The target is a SPOR domain-containing protein from a Pseudomonadota bacterium, possibly just one domain of it. The site runs along a β-strand and takes in nearby loops, part of a helix and the N-terminal tail of the chain shown.

Target: MTDTPLYIQAGAFGSEANAANLRGRLQGAGIEPIFVRRDEVDGRSLYRVRVGPIGSVAEFDRILEQLRALGIEDAQLAAN

The starting binder is a 112-residue nanobody: EVQLVESGGGLVQAGGSLRLSCVASGIISSSNMMAWYRQPPGNERDWVATIYRDKTFYADSVKGRFTVSRDNAKNTLYLQMNSLEPEDTATYYCWDPDRNIWGQGTLVTVSS

The two are predicted to dock like this:
């Protein structure tokens, strides 16, 4: 926690545009910091929408509740 | 191809200061988020600091001693490290989360 921040994956998309749309929705709801991480999995691009760094378990839980209120119920803990 | 290149590492006595730089053509000025991590010898890579727009975030172990900043005109990310301790010995990496690219690292050795 002190040197290991939490991140939340709010979604993952094969389309950069769809990832950007989710990022925009979350930013508009005040959910920040936020980034779209481009990964390559099996030769294909995957765009992961990540929230973080998150400095405490309490903040992590609060952000999960905000995501659920926006209809994002399958958000996952991520390392970065 | 875009590369991040760290520099400024070296050997310094405890209590000393160093400033690390991370340079990339064209990307730092356009990135919303940049970060510093460090990997102590024989250990996992640990988070140090993140800059996101005009906000900064720090690991508890470095708060008050380290300052992350950037100069968009120079496409350079900085880490000012003051009051260095032997436990700060590590290879320091910069990270561009949007592109998921890392630099090759710069070694900082803090001797007692």
């Amino acid at each position: 926690m002190t040197d290991t921040p939490l991140y939340i994956q709010a979604g993952a998309f094969g389309s950069e545009a769809n990832a950007a749309n989710l990022r925009g929705r979350l930013q508009g709801a005040g959910i920040e910091p936020i980034f779209v991480r481009r990964d390559e999995v099996d030769g294909r691009s995957l765009y992961r929408v990540r929230v973080g760094p998150i400095g405490s378990v309490a903040e992590f839980d609060r952000i999960l509740e905000q995501l659920r209120a926006l209809g994002i119920e399958d958000a996952q803990l991520a390392a970065n | 191809e875009v590369q991040l290149v760290e520099s400024g590492g070296g050997l310094v006595q405890a209590g000393g200061s160093l400033r690390l730089s991370c340079v990339a053509s064209g990307i730092i000025s356009s990135s919303n988020m940049m970060a510093w991590y460090r990997q102590p010898p024989g250990n996992e890579r640990d988070w140090v600091a993140t800059i996101y727009r005009d906000k900064t975030f720090y690991a508890d172990s470095v708060k008050g001693r380290f300052t992350v900043s950037r100069d968009n005109a120079k496409n350079t990310l900085y880490l000012q490290m003051n009051s260095l301790e032997p436990e700060d010995t590590a290879t320091y990496y910069c990270w561009d989360p949007d592109r998921n690219i890392w630099g090759q690292g710069t070694l900082v050795t803090v001797s007692s």

Numbering is sequential along each chain and follows no antibody scheme. No measurements are involved here; every structure and outcome is predicted.

At the start, the binder's M33, Y52 and F57 gather around target P33, while its W47, T50 and F57 meet target P53. Binder M33, W95 and P97 lie against target F35. Each candidate is built from and compared with the parent, meaning the best design so far.

T50S with Y52W gets flagged as probably far looser than the parent. In the parent's CDR2, T50 rests on target P53 and Y52 on target E32 and P33. Removing a methyl beside an enlarged ring could spoil that fit, but the candidate has no reliable pose, and neither mutation can be singled out.

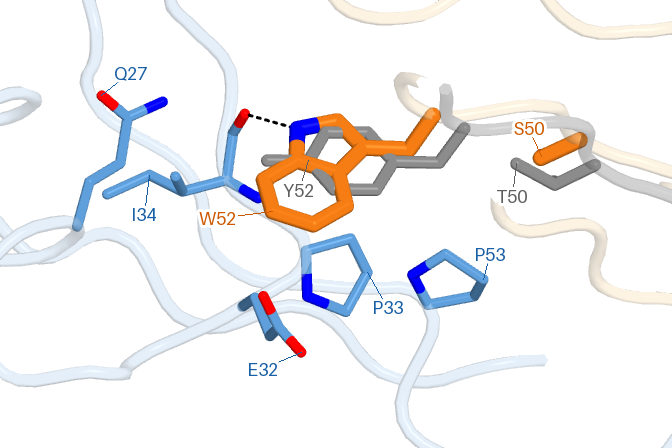
Y52W and T50S near target Q27, E32, P33 and P53, with old side chains gray, new ones orange and target residues blue. Here and below, any dashes link polar atoms that lie close in one sampled model; only those that persist from model to model count as bonds in the text.

Binding-wise, the D98E plus N100D candidate is predicted to be improved. In CDR3, D98 only grazes the strand, whereas E98 makes a backbone-to-backbone hydrogen bond with target R38. Binder position 100 stays against target R37, trading a hydrogen bond to target D39 for a salt bridge with that arginine. Binder P97 also gains a backbone hydrogen bond to target R37. Either mutation could be responsible, and both carry forward.

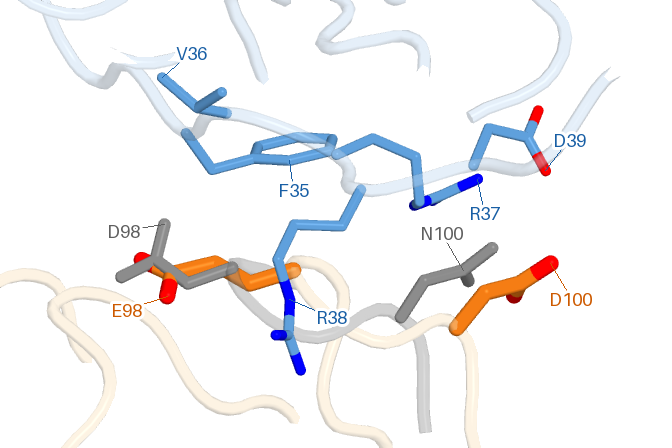
D98E and N100D beside target F35 through D39.

Carrying M33H, the binder is expected to bind far worse than the parent. The CDR1 methionine spans target P33 and F35, but histidine keeps only F35, and binder P97 loses its hydrogen bond. A flexible, nonpolar chain probably suits these two rings better than a rigid, polar imidazole.

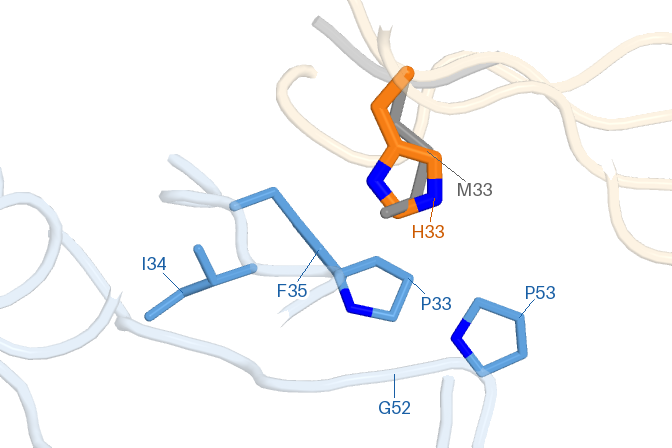
M33H near target P33, I34, F35 and P53.

D100V is classed as affinity-enhancing by prediction. Valine still leans on target R37 but cannot form the salt bridge. Binder F57 regains a contact with target P53 that the parent lacks, while the hydrogen bonds from binder Y37 to target Y7 and from binder P97 to target R37 disappear. The charge pair seems dispensable, perhaps because an exposed salt bridge barely repays the cost of shedding water. V100 joins the parent.

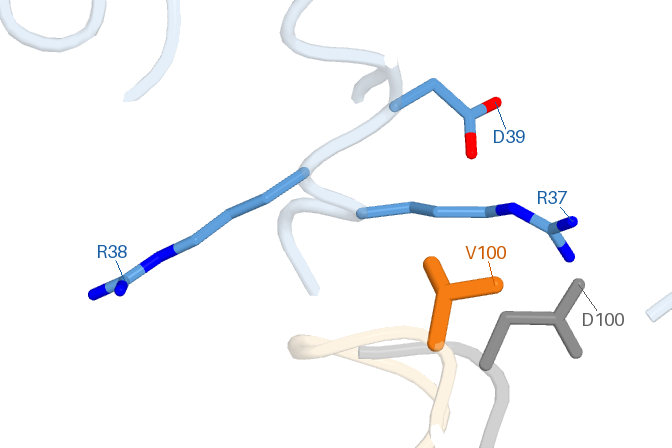
D100V beside target R37, R38 and D39.

Incorporating Y58W should leave affinity about where it is in the model. The CDR2 tyrosine has no persistent target contact, and tryptophan only brushes target M1, so the extra ring surface apparently has little to cover. The parent keeps Y58.

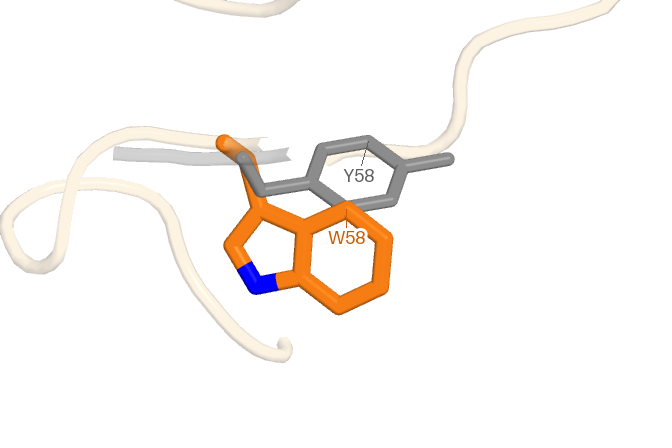
Y58W, with no target residue near enough to draw.

The E98Q candidate should, by prediction, bind much less tightly than the parent. Binder E98 lies against target F35 and pairs its backbone with target R38, while the glutamine version finds no dependable pose. The two side chains are nearly the same size, which suggests that negative charge matters near target R37 and R38.

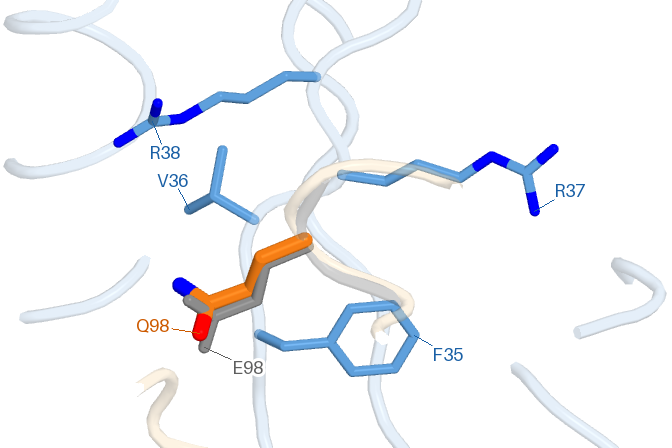
E98Q laid onto the parent's pose, beside target F35 through R38.

Y52R is flagged as probably much looser than the parent. The binder's tyrosine now hydrogen-bonds to target Q27 as well as covering target E32 and P33. Arginine can donate hydrogen bonds but may be a poor substitute for the ring, though there is no trustworthy pose to check.

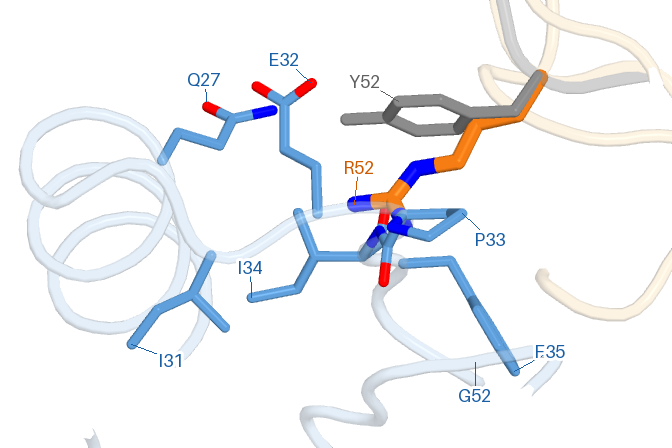
Y52R laid onto the parent's pose, near target Q27, E32, P33 and I34.

For S29L with F57M, computed binding is improved. Binder position 29 makes no lasting target contact as either residue, and M57 covers target P33 and P53 just as phenylalanine does. Elsewhere, binder N32 gains a hydrogen bond to the backbone of target I34. Binder R53 swaps its salt bridge with target E32 for a hydrogen bond to target Q27, and comes near the like-charged target R23. The loops may be settling differently, but the credit cannot be divided. Both mutations are kept.

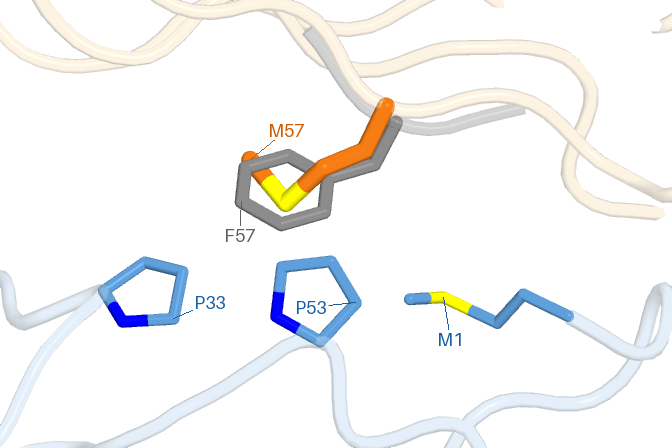
F57M near target M1, P33 and P53.

Carrying Y58W on this new background, the binder is predicted to bind like the parent. Either ring only skims target M1. Binder Y52 loses its hydrogen bond to target Q27 without evident cost, hinting that this bond is not essential. The mutation is left out.

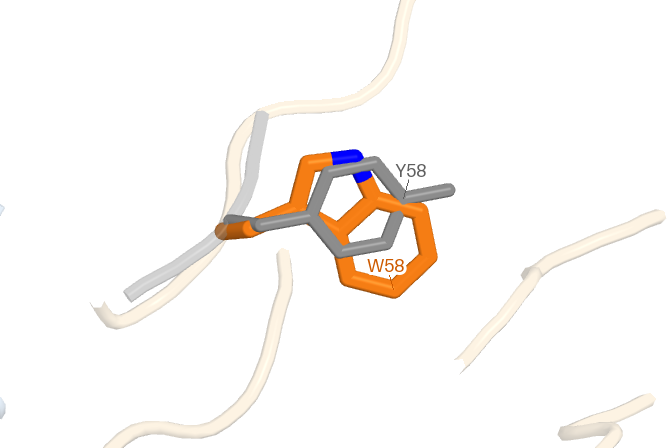
Y58W, with no target residue within drawing range.

Y52N with P97Q falls in the strongly affinity-reducing class, as modelled. The pair removes the ring that covers target E32 and P33, along with the proline that sits on target F35. Proline also restricts the backbone, so CDR3 may become floppier. With two mutations and no credible pose, the cause remains open.

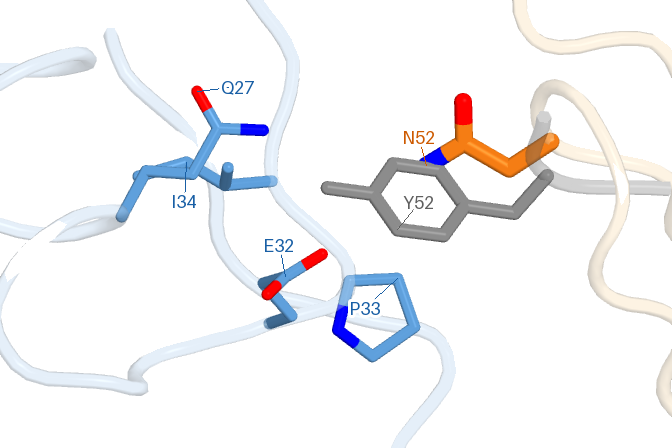
Y52N laid onto the parent's pose, near target Q27, E32, P33 and I34.

Incorporating E98R is expected to cut affinity sharply. Glutamate contacts target F35, V36 and R38, while the arginine candidate cannot be placed reliably. Reversing the charge beside target R37 and R38 plausibly causes repulsion, consistent with the glutamine result.

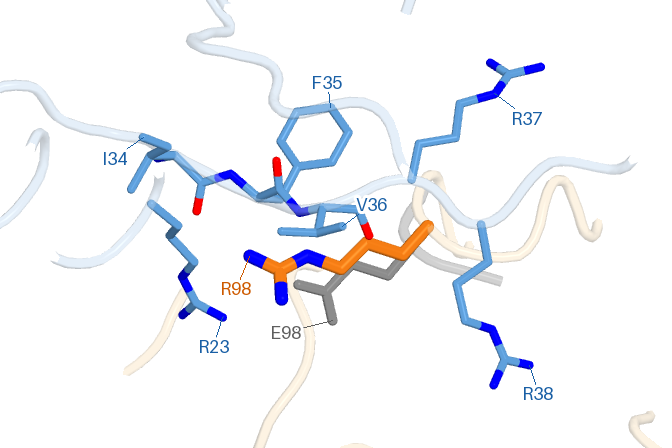
E98R laid onto the parent's pose, near target R23 and I34 through R38.

The Y52W plus R99Y candidate should bind far less tightly than the parent, going by the prediction. Tryptophan still covers target E32 and P33, but hydrogen-bonds to the backbone of target I34 in place of target Q27 and E32. Binder N32 loses its own bond to that backbone. Binder Y99 rests on target R38 and removes a like-charge pairing, which looks helpful on paper. These contacts do not readily explain so large a drop.

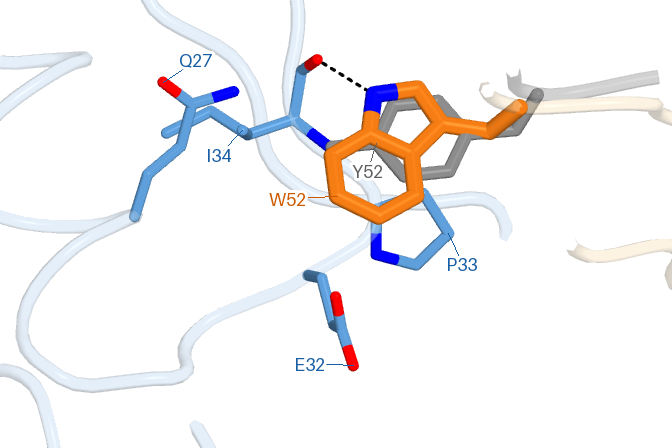
Y52W beside target Q27, E32, P33 and I34.

Y52D gets flagged as probably far looser than the parent. No convincing pose remains to compare with tyrosine's contacts at target Q27, E32 and P33. Aspartate is short and brings negative charge toward target E32, so lost packing and repulsion may both contribute.

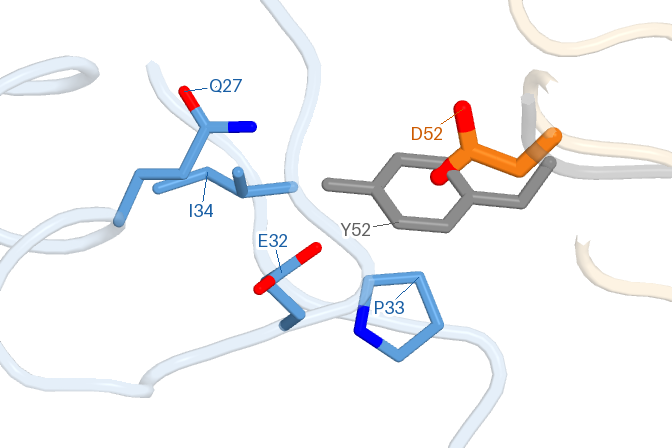
Y52D laid onto the parent's pose, near target Q27, E32, P33 and I34.

In binding terms, V100G comes out improved in the prediction. Valine presses against target R37, and glycine hardly reaches it. Binder W95 now takes up contact with that arginine, while binder M33 gains packing with target P33 and binder Y37 with target N80. Binder R53 loses its bond to target Q27. Removing the side chain, or freeing the backbone, may let the surrounding residues seat better. G100 carries forward.

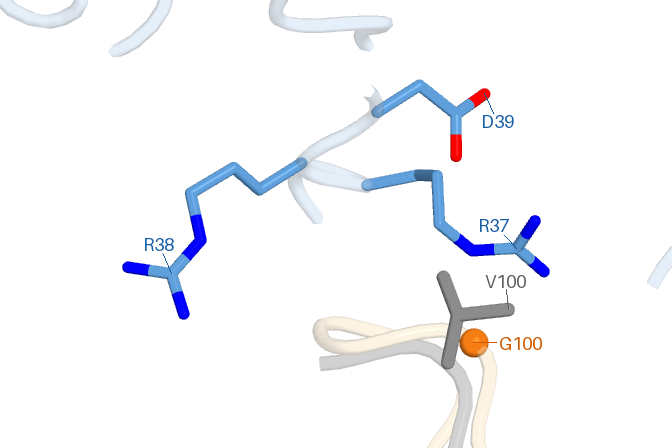
V100G beside target R37, R38 and D39.

With M57I, the binder is expected to bind like the parent. Methionine touches target P33 and P53, whereas isoleucine touches target M1 and P53, and binder Y37 loses its packing with target N80. The position seems to accept several hydrophobic shapes. M57 stays.

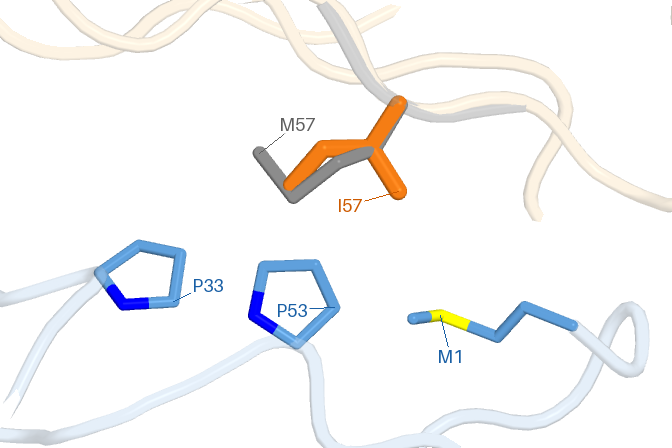
M57I near target M1, P33 and P53.

G100N, a return to the starting residue, is classed as strongly reducing predicted affinity. Asparagine recovers the packing with target R37 and the hydrogen bond to target D39. However, binder N32 loses its bond to target I34, and binder Y37 loses both bonding and packing with target N80. The local gains appear to come at the expense of the wider fit.

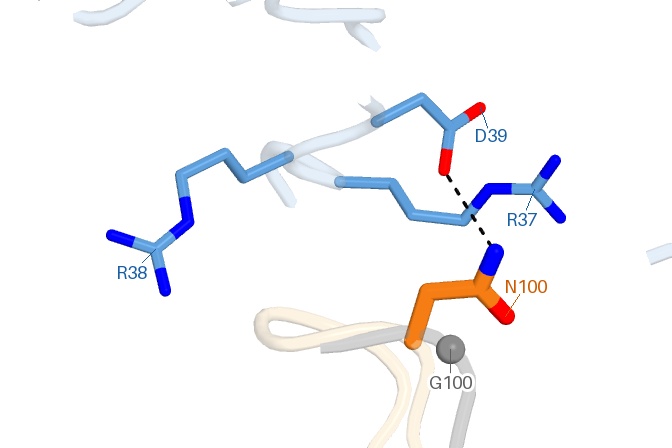
G100N beside target R37, R38 and D39.

Incorporating E98V is predicted to reduce affinity greatly. The parent's contacts with target F35 and R38 give way to an uncertain pose. Valine is nonpolar and favors strands, so it might seem suited here, but like glutamine and arginine it lacks the negative charge this position appears to need.

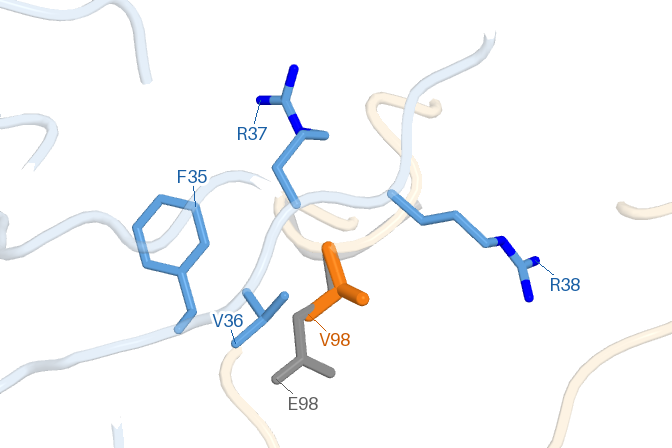
E98V laid onto the parent's pose, beside target F35 through R38.

The Y52H candidate should, as modelled, bind much less tightly than the parent. Tyrosine here covers target E32, P33 and I34 and hydrogen-bonds to target Q27 and E32. Histidine yields no reliable pose, suggesting that an aromatic ring is not enough without tyrosine's size and reach.

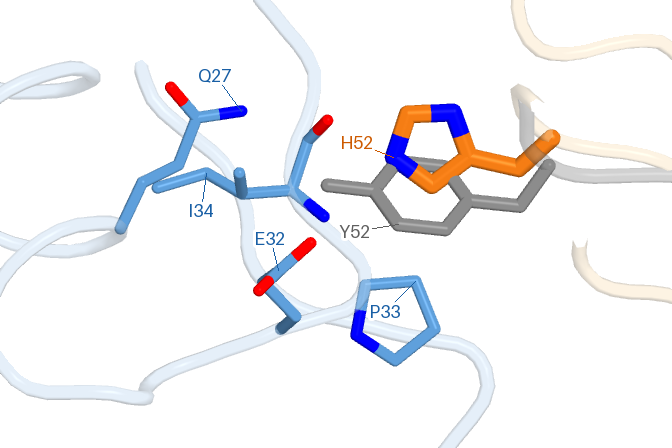
Y52H laid onto the parent's pose, near target Q27, E32, P33 and I34.

Y58F is flagged as probably indistinguishable from the parent in computed binding. Both residues only graze target M1, so the hydroxyl seems to contribute little. The parent is retained.

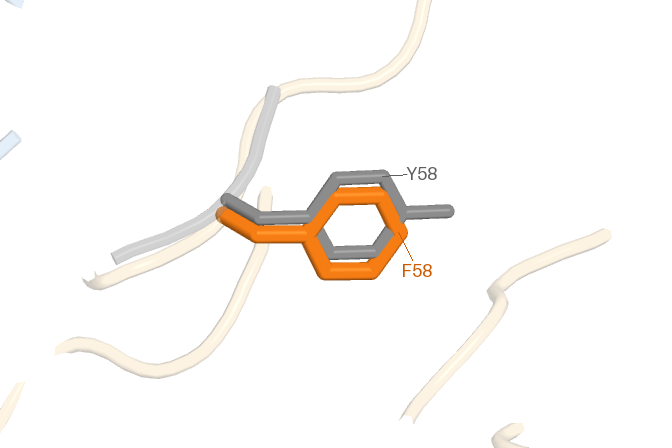
Y58F, with no target residue close enough to show.

The best design overall carries S29L, F57M, D98E and N100G relative to the start. It is predicted to bind far better than the starting nanobody, and its interface is modelled with confidence.

Final sequence: EVQLVESGGGLVQAGGSLRLSCVASGIILSSNMMAWYRQPPGNERDWVATIYRDKTMYADSVKGRFTVSRDNAKNTLYLQMNSLEPEDTATYYCWDPERGIWGQGTLVTVSS

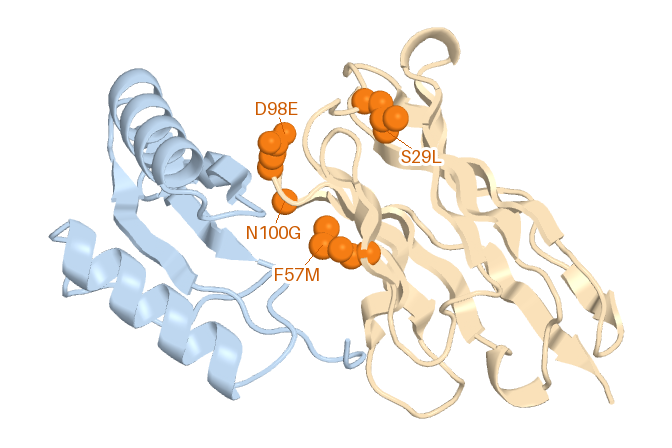
The whole final complex, with the target pale blue, the binder pale orange and side chains that differ from the start as orange spheres.

For this target, the predictions favor a binder that covers target P33, F35 and P53 while hydrogen-bonding along the strand. The clearest preferences are tyrosine at binder position 52, against target Q27, E32 and P33, and glutamate at binder position 98, against target F35 and the backbone of target R38. Methionine is favored over histidine at binder position 33, while position 57 takes a hydrophobic residue such as methionine or isoleucine. Glycine does best at binder position 100, apparently by letting other residues fit.

Several supporting contacts are never tested individually. Binder N32 and P97 bond to the strand, binder Y37 and W95 meet target N80, binder T50 rests on target P53, and binder W47, A59 and D60 hold the target's N-terminal tail.

The predictions argue against replacing binder Y52, putting a neutral or positive residue at 98, or restoring asparagine at 100 for its extra hydrogen bond. Swapping aromatics at binder position 58 is expected to gain nothing.